A Minibinder on the Helical Flank of Thioredoxin

The surface of bacterial thioredoxin covered here consists of helices bordered by loops and a short stretch of strand, with nonpolar side chains lying among charged ones. The binder is a helical protein of 79 residues.

Target sequence: MAKAIEITDANFEEILKSDKPVLVDFWAEWCGPCKMIGPIVEELAGDYEGKAVIGKVDVDSNPAVASALGIRSIPTLMFFKGGQVVDKQVGAVPKAVLSQKLDAVL

Starting binder: GLEGMNKEEKKELEKLIEELREALEKVVKEGKPVEAFSVAAKFYKKFEERFKNDPNYERYRAVFKEEMRYEMRRFGIIP

All structures are computed, and each mutation's effect is inferred from those predictions rather than measured. Every round mutates the binder and is compared with the working design, the best sequence so far.

Round 1 combines A41R, Y44F and R69E, and the variant is predicted to bind less strongly than the starting design. The binder shifts: its positions 41, 44 and 69 leave target residues including A64, P63 and G70 for D60, W30 and the backbone of G32. No single mutation can be blamed.

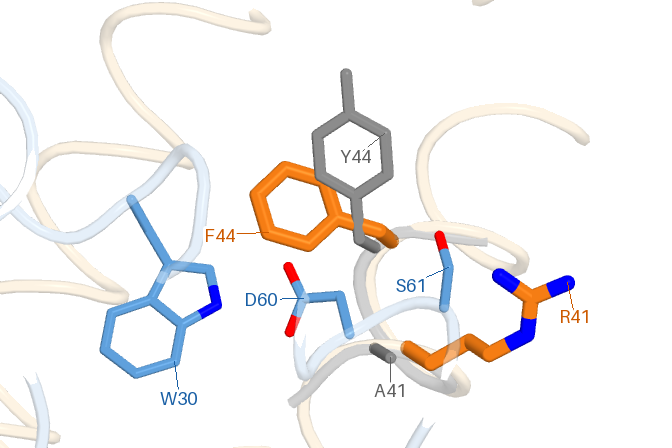
Y44F and A41R near target W30, D60 and S61, with the old binder laid onto the new pose; old side chains are gray, new ones orange and target residues blue. The close-ups each come from a single predicted structure, whose polar contacts are dashed; a bond that most other predictions lack is treated as absent in the text.

Round 2 makes Y44Q in the second helix, and predicted binding deteriorates sharply. The tyrosine lies against target P63, A64 and S67, whereas the glutamine variant cannot be placed reliably. A flexible amide probably cannot replace the broad face of the ring.

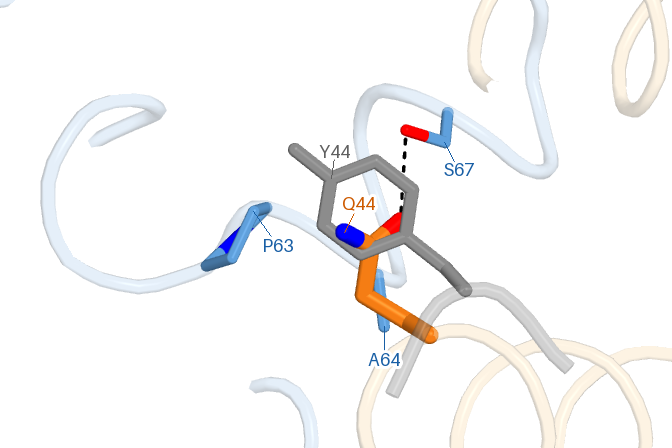
Y44Q beside target P63, A64 and S67.

For round 3, with F37W, E66R and I78L, the prediction is a large loss of affinity. Beforehand, binder F37 sits among target F12, L16, L69 and F80, binder E66 pairs with target R72, and binder I78 touches target L69. Afterward no dependable complex emerges; crowding, charge repulsion or both could be responsible.

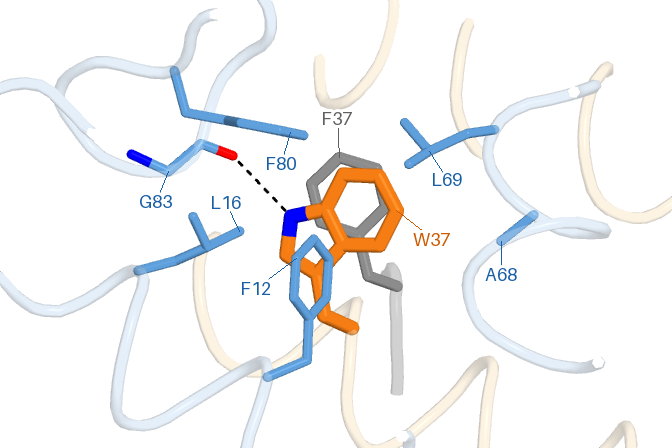
F37W among target F12, L16, L69 and F80.

Round 4 tries A40V in the second helix, and modelled binding rises. Both side chains touch target A68, but valine may fill the space more fully. Although some contacts elsewhere lapse, binder A41 now reaches target D9 and binder M68 reaches target A68. The variant becomes the working design.

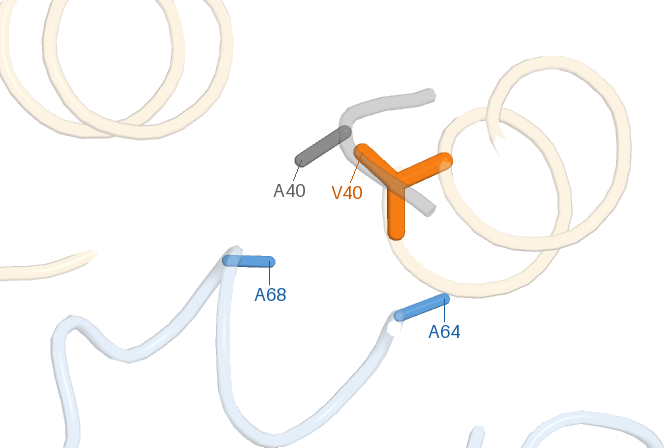
A40V beside target A64 and A68.

Carrying M68L in round 5, the computed complex appears about as stable as that of the working design. This third-helix position keeps its contact with target A68 and adds S67, suggesting that leucine is an adequate nonpolar substitute. Methionine stays.

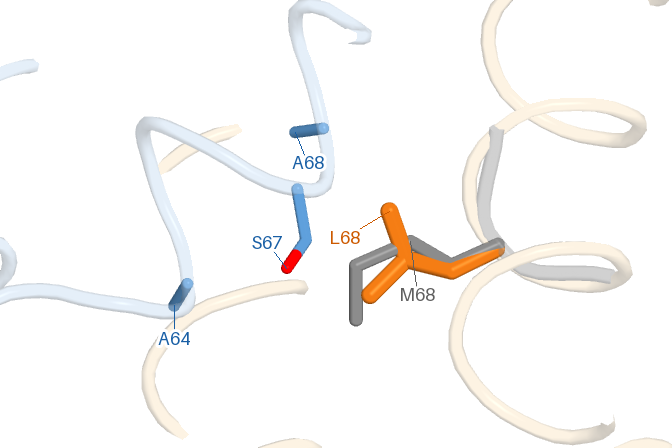
M68L near target A64, S67 and A68.

In round 6, the R69E variant is predicted to bind far less strongly. The binder's arginine, on the third helix, rests against target G70 and near the positive target R72. Glutamate might be expected to relieve that repulsion, yet the variant finds no convincing placement. The contacts do not explain this.

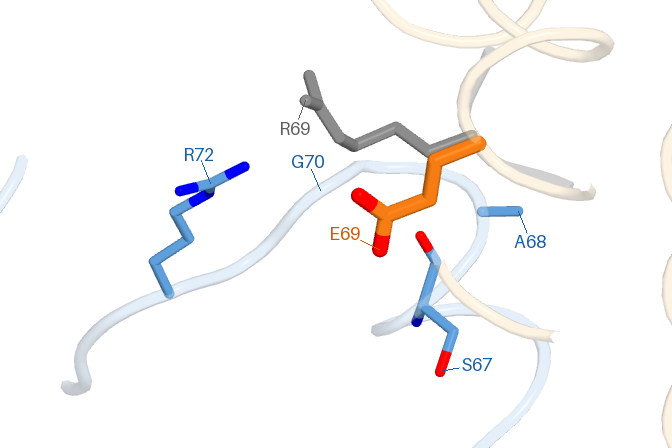
R69E laid onto the earlier design's pose, near target G70 and R72.

Round 7 makes Y44F alone, and predicted binding deteriorates. Phenylalanine touches target P63 and A64 just as tyrosine does. The hydroxyl thus seems to contribute, although no lost contact shows how.

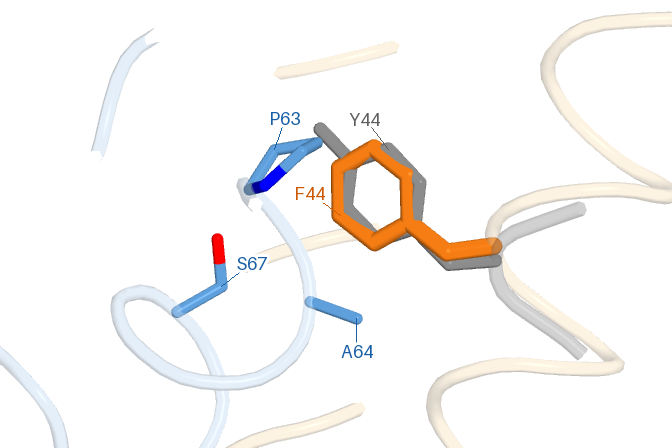
Y44F beside target P63, A64 and S67.

For R69N in round 8, the predicted outcome is a large loss of affinity. Asparagine removes the positive charge near target R72, but the binder no longer docks with any certainty. Its short side chain may fail to replace the contact with target G70.

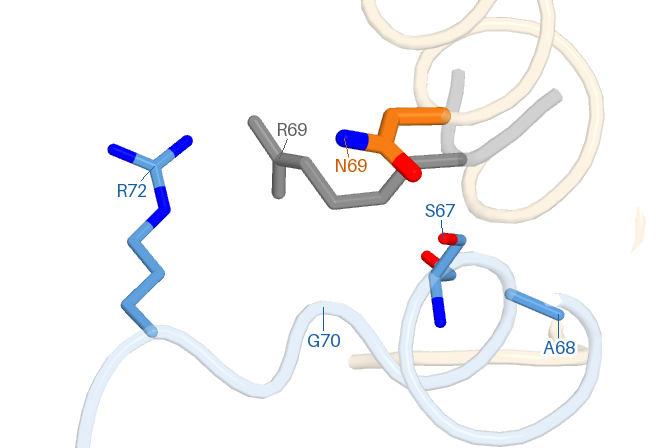
R69N laid onto the earlier design's pose, near target G70 and R72.

Round 9 tries L16I, V40A and M72F together, and modelled binding rises. Binder position 16, in the first helix, makes no lasting target contact, and the restored A40 only grazes target A64 and A68. In the third helix, F72 replaces methionine against target A68, which binder F37 now also reaches. A rigid ring may cover that alanine well, but the round does not separate the mutations. All three are carried forward.

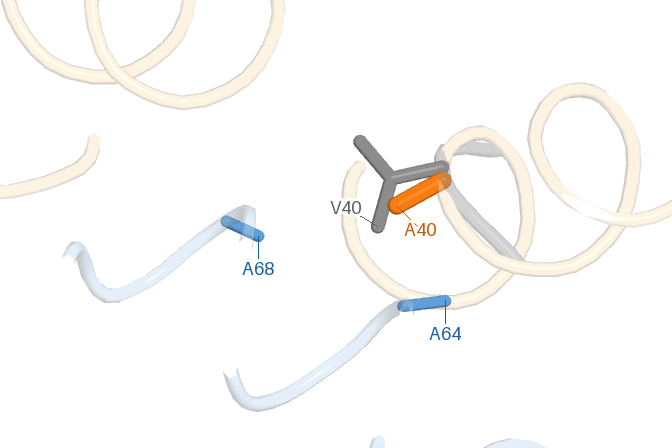
V40A beside target A64 and A68.

With A40T in round 10, the computed complex appears far less stable. The light contact with target A64 and A68 gives way to an uncertain arrangement. Similarly sized valine helped earlier, so size alone is an unlikely cause; the hydroxyl may suit this nonpolar spot poorly, or binder F72 may now leave less room.

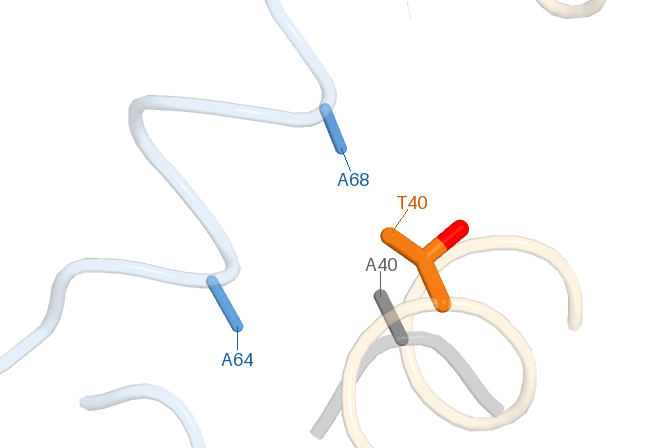
A40T beside target A64 and A68.

The P79V variant of round 11 is expected to bind much less strongly. The binder's terminal proline rests on V85 in the target's strand, whereas valine holds no consistent contact. Proline's constrained ring probably helps seat the tail.

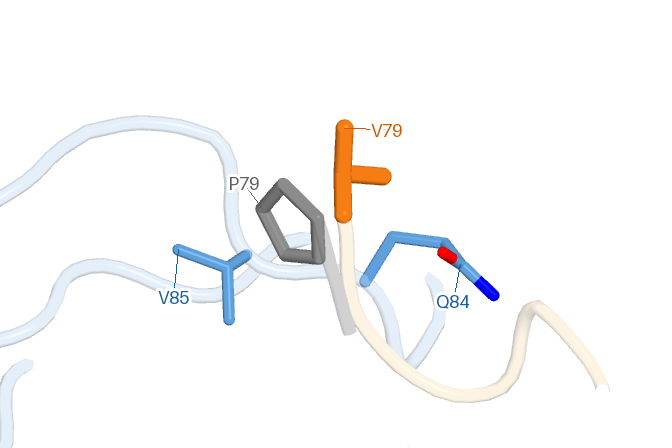
P79V near target Q84 and V85.

Round 12 makes M68I, and predicted binding holds steady. Isoleucine touches target S67 and A68 as methionine does, apparently supplying comparable nonpolar surface. The working design is unchanged.

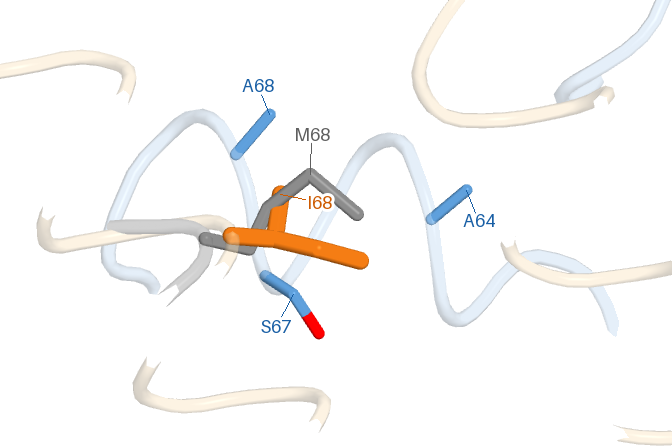
M68I near target A64, S67 and A68.

For A40Y in round 13, the prediction is a steep loss of affinity. Alanine fits close to target A64 and A68, while the tyrosine variant has no reliable placement. So large a ring probably holds the two helices apart.

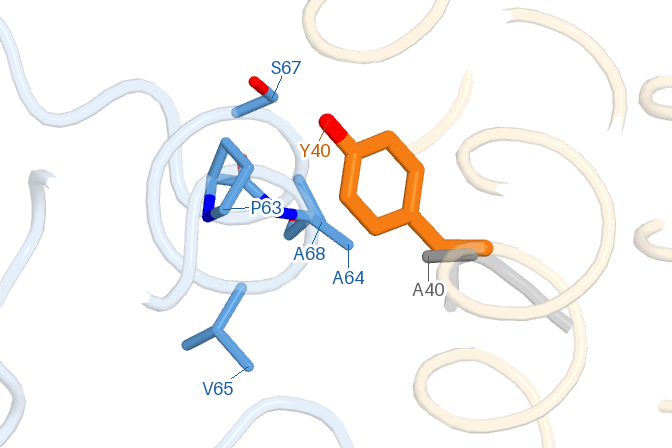
A40Y laid onto the earlier design's pose, near target P63, A64, V65, S67 and A68.

Round 14 tries the reversion I16L, and modelled binding stays level. Neither side chain engages the target steadily, and isoleucine is kept. Since this position seems indifferent and V40A undid an earlier gain, M72F is the likeliest source of the improvement in round 9.

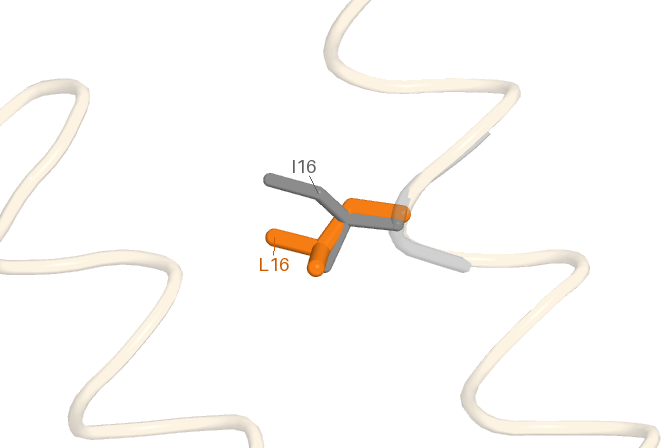
I16L, with no target residue close enough to be drawn.

Carrying R69E in round 15, the computed complex appears more stable than that of the working design. Glutamate keeps the contact with target G70 and replaces repulsion with a salt bridge to target R72, which gives up its bridge to binder E66. The mutation is carried forward. It fared badly in round 6, so its benefit seems to depend on context, perhaps on how A40 and F72 seat the binder.

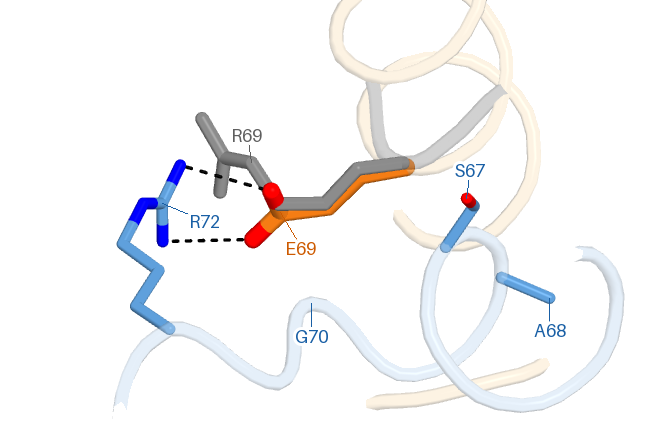
R69E near target S67, A68, G70 and R72.

In round 16, the M68V variant is predicted to bind less strongly. Valine still touches target S67 and A68, and binder Y44 even gains a hydrogen bond to target S67, so the contacts offer no clear cause. Valine may simply fill less space than methionine, leucine or isoleucine.

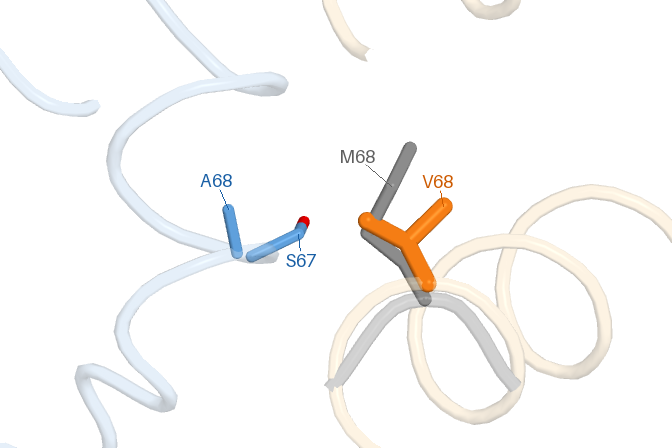
M68V beside target S67 and A68.

Round 17 makes K46I in the second helix, and predicted binding is essentially unchanged. Neither residue has a persistent target contact, which probably explains why losing the charge matters little. Lysine stays.

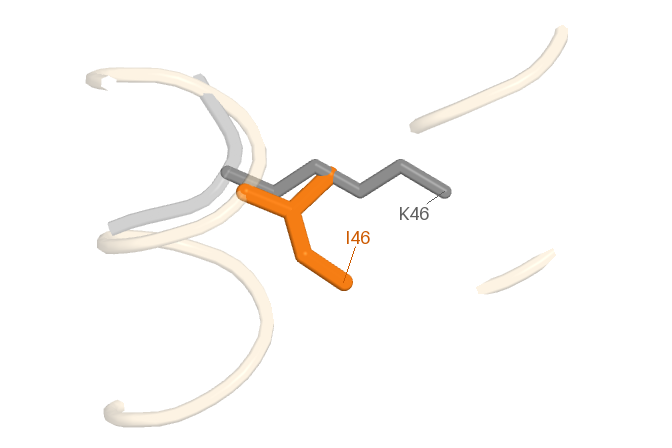
K46I, with no target residue close enough to be drawn.

For P79Y in round 18, the predicted outcome is a large loss of affinity. The binder shifts, and its terminal residue leaves target V85 for S73 and V90, forming a backbone-to-backbone hydrogen bond with target I74. These new contacts apparently do not make up for the original fit.

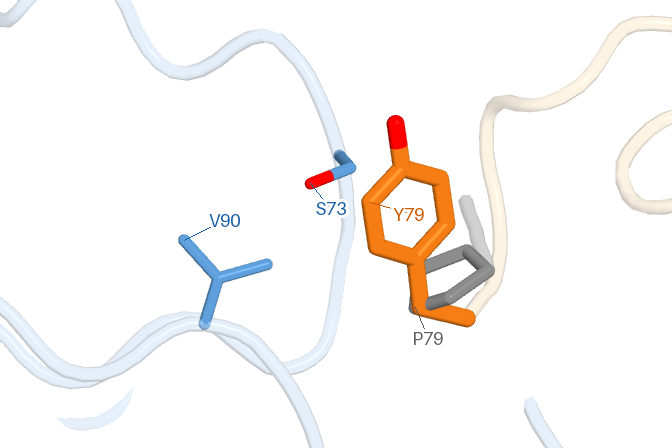
P79Y near target S73 and V90, with the old binder laid onto the new pose.

Round 19 tries E35K, A40L and Y44L, and modelled binding drops sharply, leaving no trustworthy arrangement. Lysine could in principle ease the repulsion between binder E35 and target E13. The leucines, however, add bulk near target A64 and A68 and remove the ring from target P63 and A64. Earlier rounds cast suspicion on both, but none of the three is isolated.

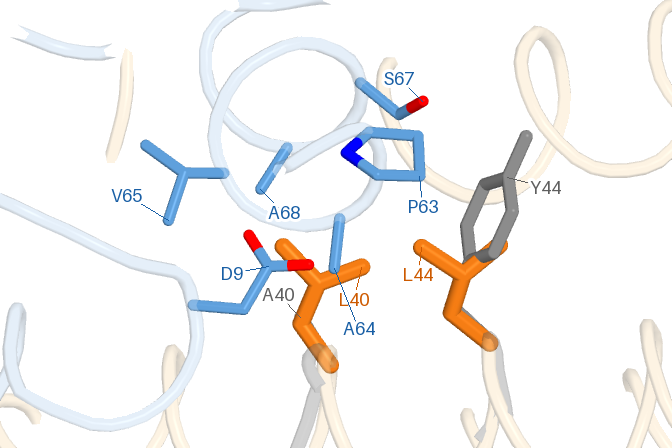
Y44L and A40L laid onto the earlier design's pose, near target D9, P63, A64 and A68.

The best design overall comes from round 15. It differs from the start by L16I, R69E and M72F, is predicted to bind far better, and has a confidently modelled interface.

Final binder: GLEGMNKEEKKELEKIIEELREALEKVVKEGKPVEAFSVAAKFYKKFEERFKNDPNYERYRAVFKEEMEYEFRRFGIIP

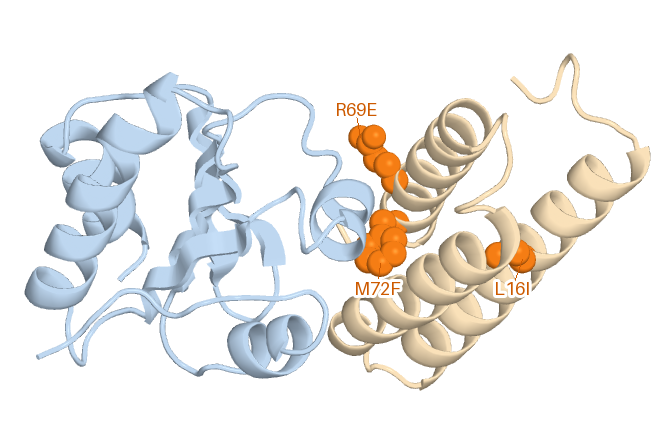
The final complex, with the target pale blue, the binder pale orange and side chains that differ from the start as orange spheres.

The predictions favor a binder that lays its second and third helices closely against this surface. On the second helix, F37 occupies the nonpolar patch of target F12, L16, A68 and L69, with binder V34 alongside and binder S38 hydrogen-bonded to target E13, though none of these is varied alone. Position 44 prefers tyrosine over target P63 and A64. Position 40 should stay small and nonpolar: valine helps alongside binder M72, while alanine is the best tried alongside F72.

On the third helix, the predictions favor methionine, leucine or isoleucine at 68 and probably phenylalanine at 72, both covering target A68. In that setting, glutamate at 69 complements target R72. In the tail, binder I78 meets target L69, and proline is preferred at 79 against target V85. The changes to avoid are polar or bulky residues at 40, loss of the tyrosine at 44, valine at 68 and replacement of the terminal proline.